Mutating a helical minibinder against a trafficking protein particle complex subunit

The target is an animal (Eumetazoa) trafficking protein particle complex subunit, or possibly one domain of it.

Target sequence: MALSVAVVGKDNEPLYVHTSSPDTDLKFHYIIHTCLDVIEEKTSSLTKSTQDPRELYLGLLYPTEDYKVYGYVTNTKIKFVIVVDSGNATLRDNDIRMMFRKVHSAYVAMVSNPFYNHGDPIKSTMFQKAVDTLMVTDGP

The starting design is a 70-residue minibinder: SLYEVFRKVEYYFKQGDIRGFFDNFNEAWGLYVLDAMQGEIYSDYPKNFLDYYMPYAEKAKKELKEAENN

Here is the predicted structure of the unmutated complex.
């Protein structure tokens, strides 16, 4: 499952960052910040693509020695980032797609809340619990 | 489950625990929307529950915001 999940606003402001361990929090913030340039490049290079313009999943943004970093961008330019262990052979591309769809659904439900101001950090318990189901865990 | 969170909303509301009430109301809202998106809402009860408490949640938000600013 995931080591870290992030949501980044349309202006690249961090809205949510969750990591499997506090000791790795700074590392994953750096990784997430670094992937924003890759996301921008991928979305910019598709200006003449004939592919479905609603293709939200960007796939593997880059591997590192220890991690694989995956990206996803909504039509409203909200970015999702999922970081997984590089050695996890059980996660296939379709599994990552399903993880992003879960994050996207939870995000949609979260922003529907009349008390959420767009652009604010995500503080929703419902959203946190949805992300927890994706994380490396010893139980629910 | 959505119903467990509904019971917590009622519990904290009855106890006058404004933070507990507000936090659980927001969780209930999110879970309701998720269930609705998945076609898992089969009655009007969950929507009526949320509609009933919505004015109280608006009031709770204002009170909690004022407490944070002081």
């Amino acid at each position: 499952m995931a080591l870290s999940v992030a949501v980044v606003g349309k202006d690249n402001e961090p809205l949510y960052v969750h990591t499997s361990s506090p000791d790795t929090d700074l590392k994953f913030h750096y990784i997430i910040h670094t992937c924003l340039d890759v996301i921008e490049e991928k979305t910019s290079s598709l200006t003449k693509s004939t592919q479905d313009p609603r293709e939200l999943y960007l796939g593997l943004l880059y591997p590192t020695e220890d991690y694989k970093v995956y990206g996803y961008v909504t039509n409203t330019k909200i970015k999702f980032v999922i970081v997984v262990d590089s050695g996890n052979a059980t996660l296939r591309d379709n599994d990552i797609r399903m993880m992003f769809r879960k994050v996207h659904s939870a995000y949609v439900a979260m922003v529907s809340n009349p008390f959420y101001n767009h652009g604010d950090p995500i503080k929703s318990t419902m959203f946190q619990k949805a992300v927890d189901t994706l994380m490396v865990t010893d139980g629910p | 489950s959505l119903y467990e969170v509904f019971r917590k909303v009622e519990y904290y509301f009855k106890q006058g625990d404004i933070r507990g009430f507000f936090d659980n109301f927001n969780e209930a809202w999110g879970l309701y929307v998720l269930d609705a998106m998945q076609g898992e809402i089969y009655s009007d009860y969950p929507k009526n529950f949320l509609d009933y408490y919505m004015p109280y949640a608006e009031k709770a938000k204002k009170e909690l915001k004022e407490a944070e600013n002081n």

All structures and effects on binding described here come from computation, with no experiment behind them.

The binder meets the target with its second and third helices. Binder V33, L34 and M37 lie along a target helix bearing S105, V108 and A109. In the following loop, target F115 is surrounded by binder F22, F25, M54, A57, E58 and K61. Binder N26 hydrogen-bonds to target N113, while binder W29 hydrogen-bonds to target S112 and rests against N113 and P114. Binder E27 and L31 reach another target helix, bearing T125, M126 and K129.

Each variant carries one mutation and is compared with the template, meaning the best design so far. The starting design is the first template.

1. The E27I variant is predicted to be a much poorer binder. Binder E27, on helix 2, lies against target T125 and forms a salt bridge with K129. Isoleucine can offer nonpolar contact but has no charge to pair with lysine. The variant cannot be placed confidently on the target, and the missing salt bridge is a likely reason.

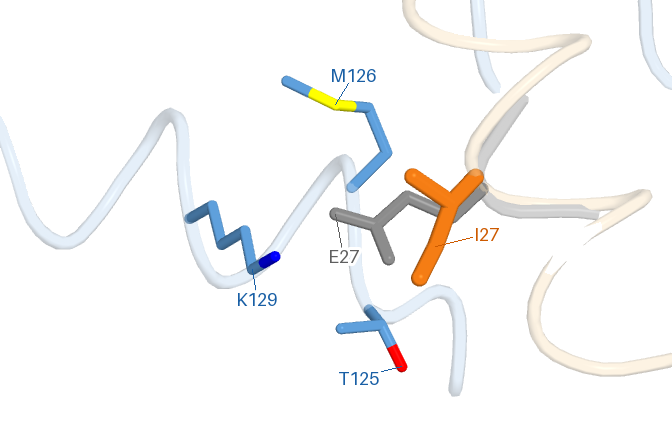
E27I beside target T125, M126 and K129, with the old side chain gray, the new one orange and target residues blue. Throughout, dashed lines are the polar contacts of just the one model drawn; the text counts only contacts that most of the models share.

2. Given L31R, the variant is expected to fall short of the template in binding. Binder L31, a turn further along helix 2, rests on target M126, a natural pairing of two hydrophobic side chains. With arginine, the model finds no reliable arrangement of the complex. A long, charged residue is presumably a poor partner for methionine.

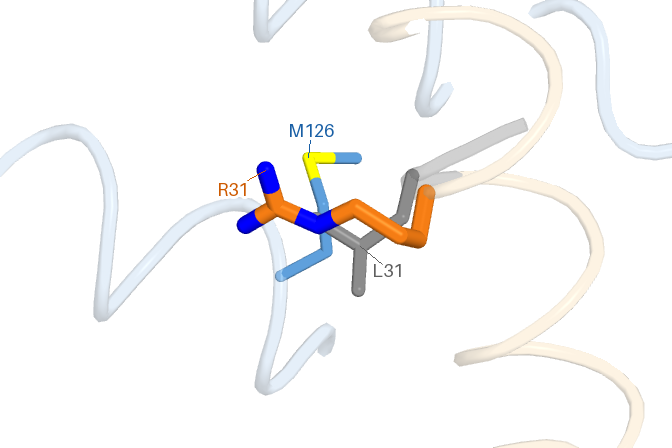
L31R and target M126.

3. M54E is expected to weaken binding greatly. From helix 3, binder M54 covers target P114 and F115, whose rings are nonpolar. Glutamate in its place would have to give up water without an obvious partner for its charge. That cost may explain why the variant's position on the target becomes uncertain.

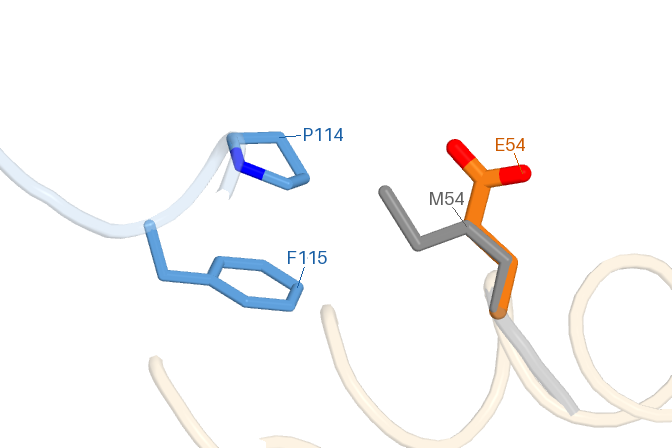
M54E near target P114 and F115, with the variant laid onto the earlier design's pose.

4. Relative to the template, M37F is predicted to bind worse. Binder M37, on helix 2, touches target S105 and V108. Methionine can bend to follow a helix surface, whereas phenylalanine brings a broad, rigid ring. No dependable binding geometry emerges, so a mismatch in shape is only a plausible explanation.

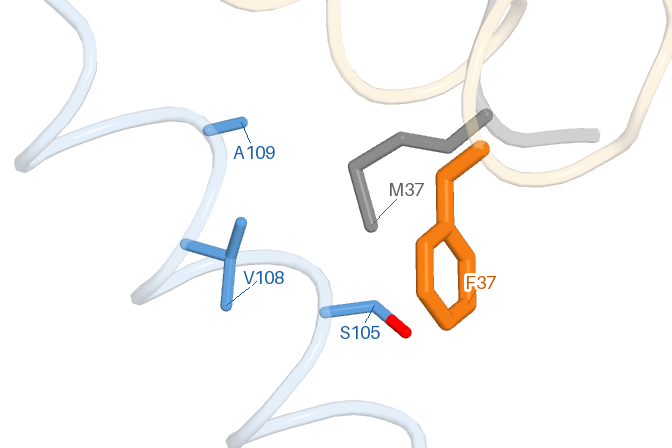
M37F alongside target S105, V108 and A109.

5. In predicted binding, L34M is a step backward from the template. Binder L34 sits against S105 on the same target helix. The mutation keeps the position hydrophobic but trades a compact, branched side chain for a longer, more flexible one. Even this mild change leaves the complex poorly defined, and the contacts do not show why.

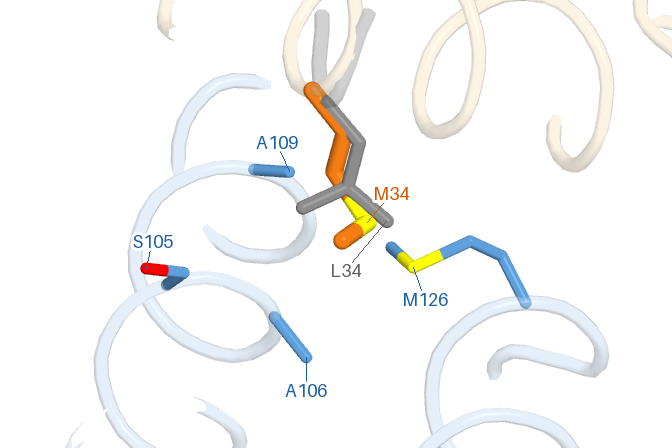
L34M with target S105, A106, A109 and M126.

6. With F25M, the binder's modelled hold on the target is looser. Binder F25, on helix 2, lies against target F115, pairing one aromatic ring with another. Methionine retains the nonpolar character but lacks the flat face, and the model loses confidence in how the proteins meet. The ring's shape may therefore matter as well as its hydrophobicity.

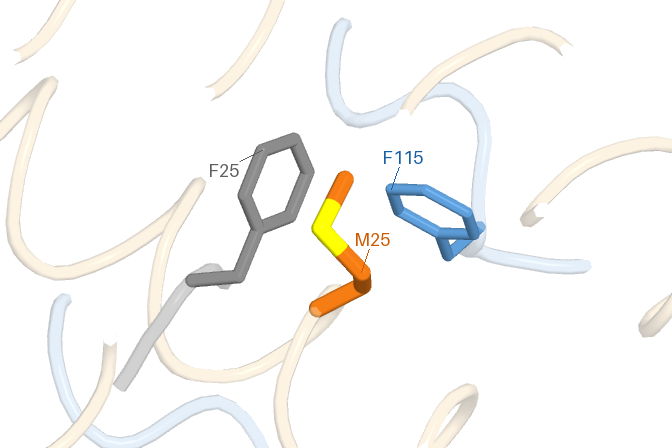
F25M and target F115.

7. The E58W variant is predicted to be a poorer binder. Binder E58, on helix 3, touches target F115. Glutamate can lend its short carbon stretch to such a contact while leaving its charge in water. Tryptophan might seem a better match for an aromatic neighbour, but it yields no trustworthy pose, perhaps because the indole is too bulky here.

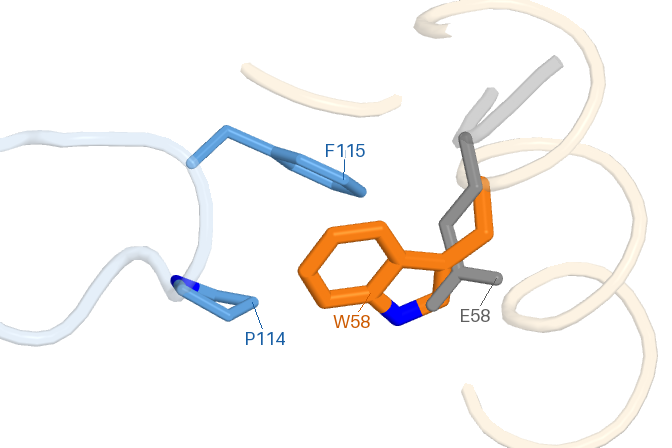
E58W near target P114 and F115.

8. Given L34F, the variant is expected to bind less well than the template. An aromatic ring replaces the leucine that meets target S105, and the placement of the binder is again unresolved. Both methionine and phenylalanine are hydrophobic, so their shared result suggests that position 34 depends on the particular shape of leucine.

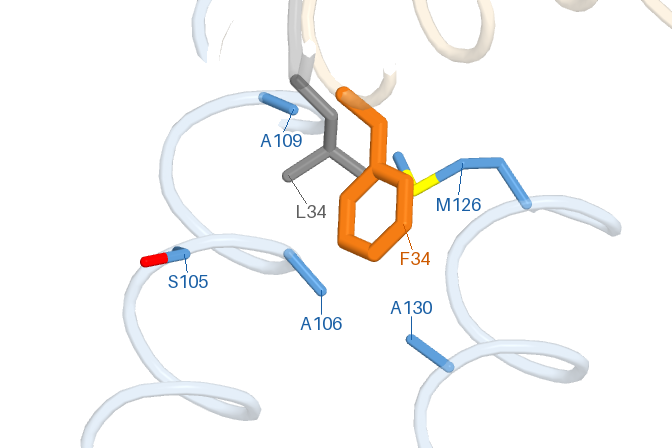
L34F among target S105, A106, A109, M126 and A130.

9. N26K is expected to weaken binding sharply. Binder N26, on helix 2, hydrogen-bonds to N113 in the target loop. Asparagine's short amide can both donate and accept hydrogen bonds, while lysine reaches further, is charged and can only donate. The variant has no convincing bound pose, possibly because it cannot reproduce this pairing.

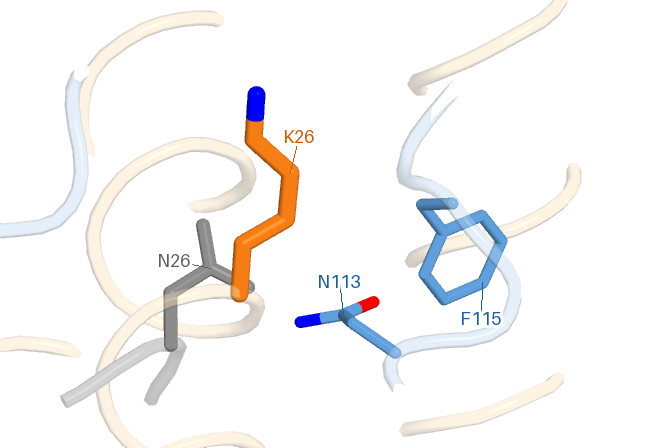
N26K beside target N113 and F115.

10. Relative to the template, A57L is predicted to bind far worse. Binder A57, on helix 3, contacts target F115 with only a methyl group. Leucine probably takes up room needed by the target's ring or by neighbouring binder side chains. The model cannot settle on a complex, so that crowding remains an inference.

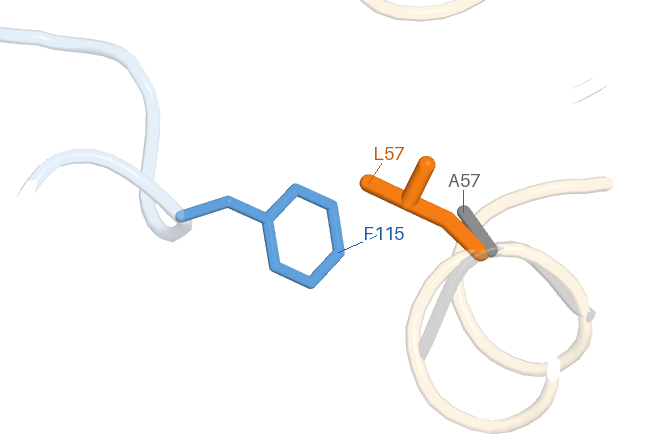
A57L and target F115, with the variant laid onto the earlier design's pose.

11. For predicted binding, N26H is a large step backward. Histidine, like asparagine, can donate and accept hydrogen bonds, but it holds those groups in a larger ring. As with lysine, the binder's orientation becomes uncertain. Together, the two variants suggest that the bond to target N113 needs asparagine's size and geometry, and that polarity alone is not enough.

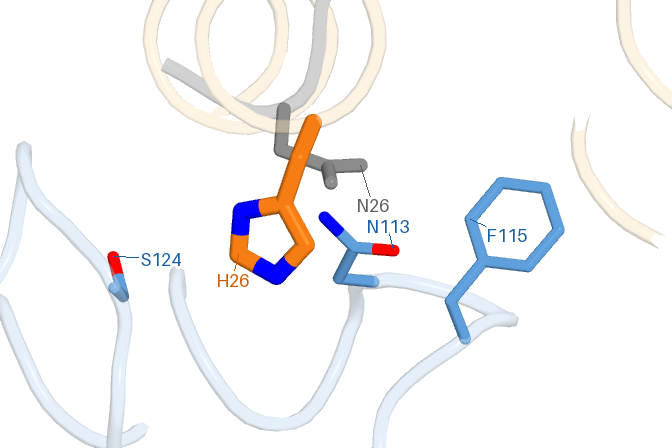
N26H with target N113, F115 and S124.

12. G30E makes the modelled hold on the target much tighter. Binder G30, in the middle of helix 2, has no side chain and only grazes target A109 and M126. Glutamate reaches across to lie against target M110, N113 and M126, and it hydrogen-bonds to N113 and S124. It appears to fill vacant space while finding polar partners for its tip. Replacing glycine may also steady the helix. This variant becomes the template, and E30 is carried forward.

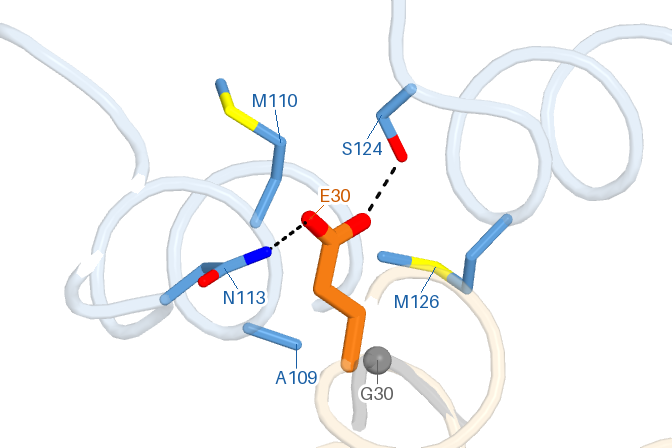
G30E among target A109, M110, N113, S124 and M126.

13. The L31F variant is predicted to be a much weaker binder. Phenylalanine still touches target M126, as leucine does. Elsewhere, binder W29 gains a hydrogen bond to the backbone of target S112, while binder E27 loses its contact with T125. The larger ring may shift the way helix 2 sits, although these changes do not clearly account for so large a loss. Neither arginine nor phenylalanine matches leucine here.

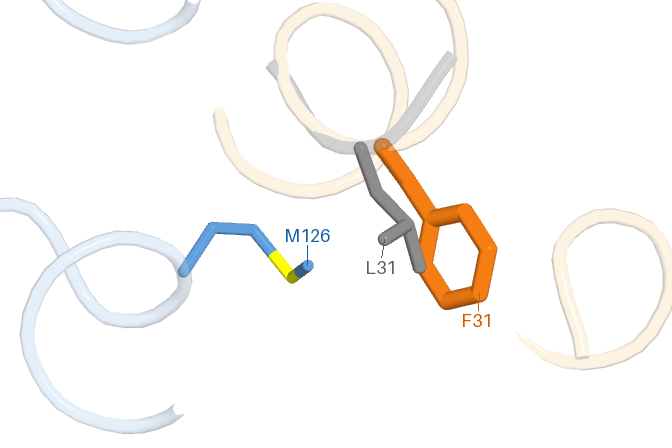
L31F and target M126.

14. Given E30K, the variant is expected to fall far short of the template in binding. Binder E30 accepts hydrogen bonds from target N113 and S124 while nestling against M110 and M126. Lysine is longer, oppositely charged and unable to accept such bonds, and it leaves the docking in doubt. The benefit of glutamate thus seems to involve its carboxylate and its fit, beyond simply replacing glycine.

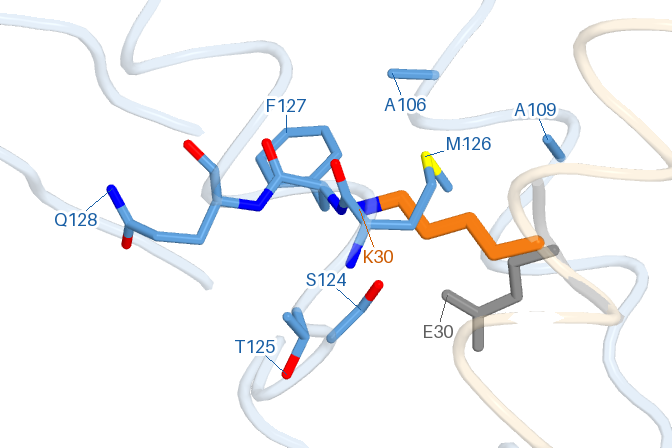
E30K near target A106, A109, S124, T125, M126, F127 and Q128, with the variant laid onto the earlier design's pose.

15. F22V is expected to weaken binding substantially. Binder F22, on helix 2, is another aromatic neighbour of target F115. Valine is much shorter and less favourable in a helix, and the variant produces no credible bound arrangement. The mutation probably leaves a gap beside the target's ring.

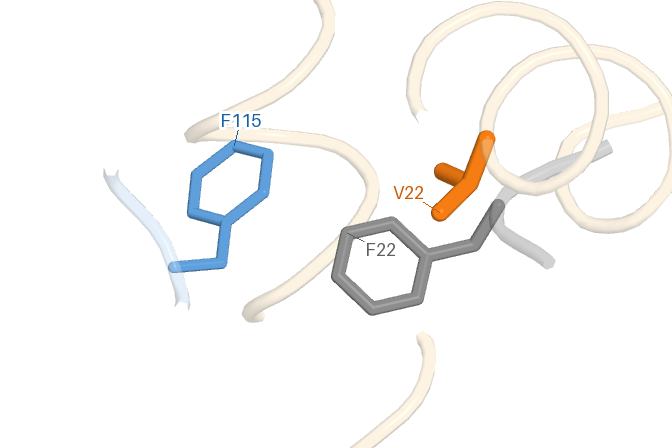
F22V and target F115.

16. Relative to the template, M54W is predicted to bind worse. Tryptophan contacts target P114 and F115 just as methionine does, so the contacts alone do not explain the decline. Taken with M54E, the result suggests that this position suits a side chain that is both nonpolar and flexible.

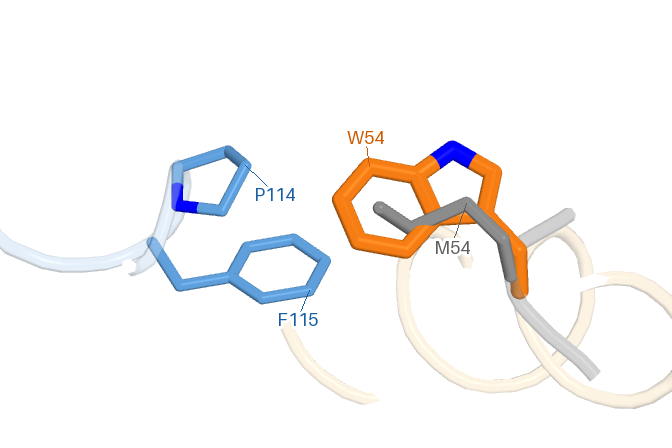
M54W beside target P114 and F115.

17. In predicted binding, K61H is an improvement over the template. Binder K61, on helix 3, touches target F115, and histidine keeps that same partner. A compact, mostly neutral ring may sit against phenylalanine more comfortably than a mobile, charged chain, though the contacts do not establish this. The variant becomes the template, carrying both E30 and H61.

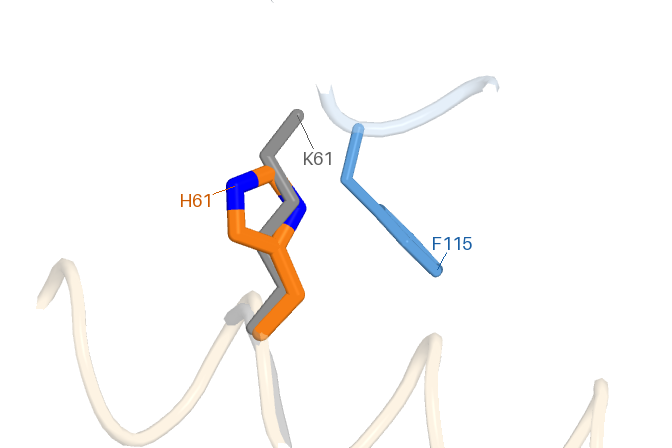
K61H and target F115.

18. With F6L, the modelled hold is about the same, neither tighter nor looser. Position 6 lies on binder helix 1, and neither phenylalanine nor leucine makes a lasting contact with the target. A conservative mutation away from the interface has little obvious means of affecting it. The template keeps F6.

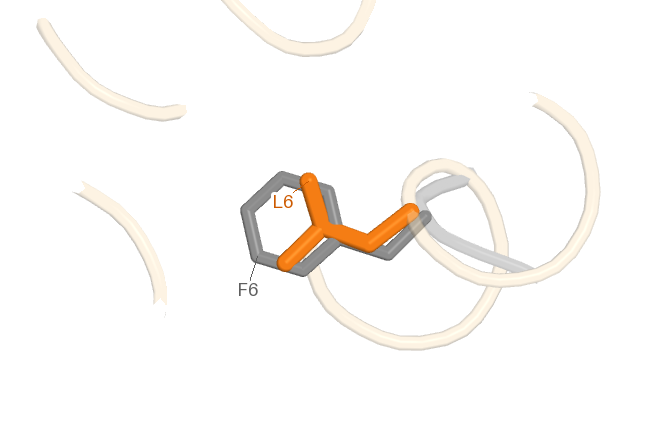
F6L, with no target residue close enough to be drawn.

The best design overall combines G30E and K61H. It has a confidently modelled interface and is predicted to bind far better than the starting design.

Final sequence: SLYEVFRKVEYYFKQGDIRGFFDNFNEAWELYVLDAMQGEIYSDYPKNFLDYYMPYAEKAHKELKEAENN

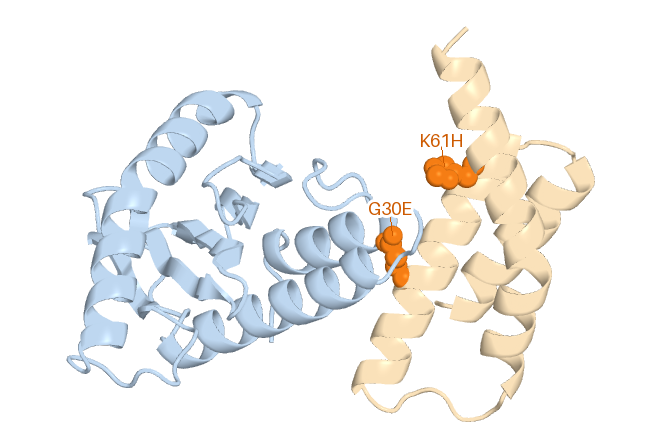
The whole final complex, with the target pale blue, the binder pale orange and the side chains that differ from the start as orange spheres.

What does this target want from a binder? The predictions favor a closely fitted surround for target F115, with aromatic rings at binder positions 22 and 25, a flexible methionine at 54 and a small alanine at 57. They prefer glutamate to tryptophan at 58, and histidine to lysine at 61.

The favored polar contacts are equally specific. Glutamate at binder position 30, the source of the largest predicted gain, hydrogen-bonds to target N113 and S124 while lying against M110 and M126. Asparagine at 26 also bonds to N113, and glutamate at 27 pairs with target K129.

Along the target's helices, the predictions favor leucine at binder position 31 against M126, leucine at 34 against S105 and A109, and methionine at 37 against S105, V108 and A109. Binder W29 and V33 also belong to the interface, but no variant tests them.

On this evidence, the changes to avoid are charge at the nonpolar positions 31 and 54, lysine at 26 or 30, removal of the salt bridge at 27, and smaller replacements for the rings at 22 and 25. The predictions also disfavor extra bulk at 26, 31, 34, 37, 54, 57 and 58, where the existing side chains already seem to fit.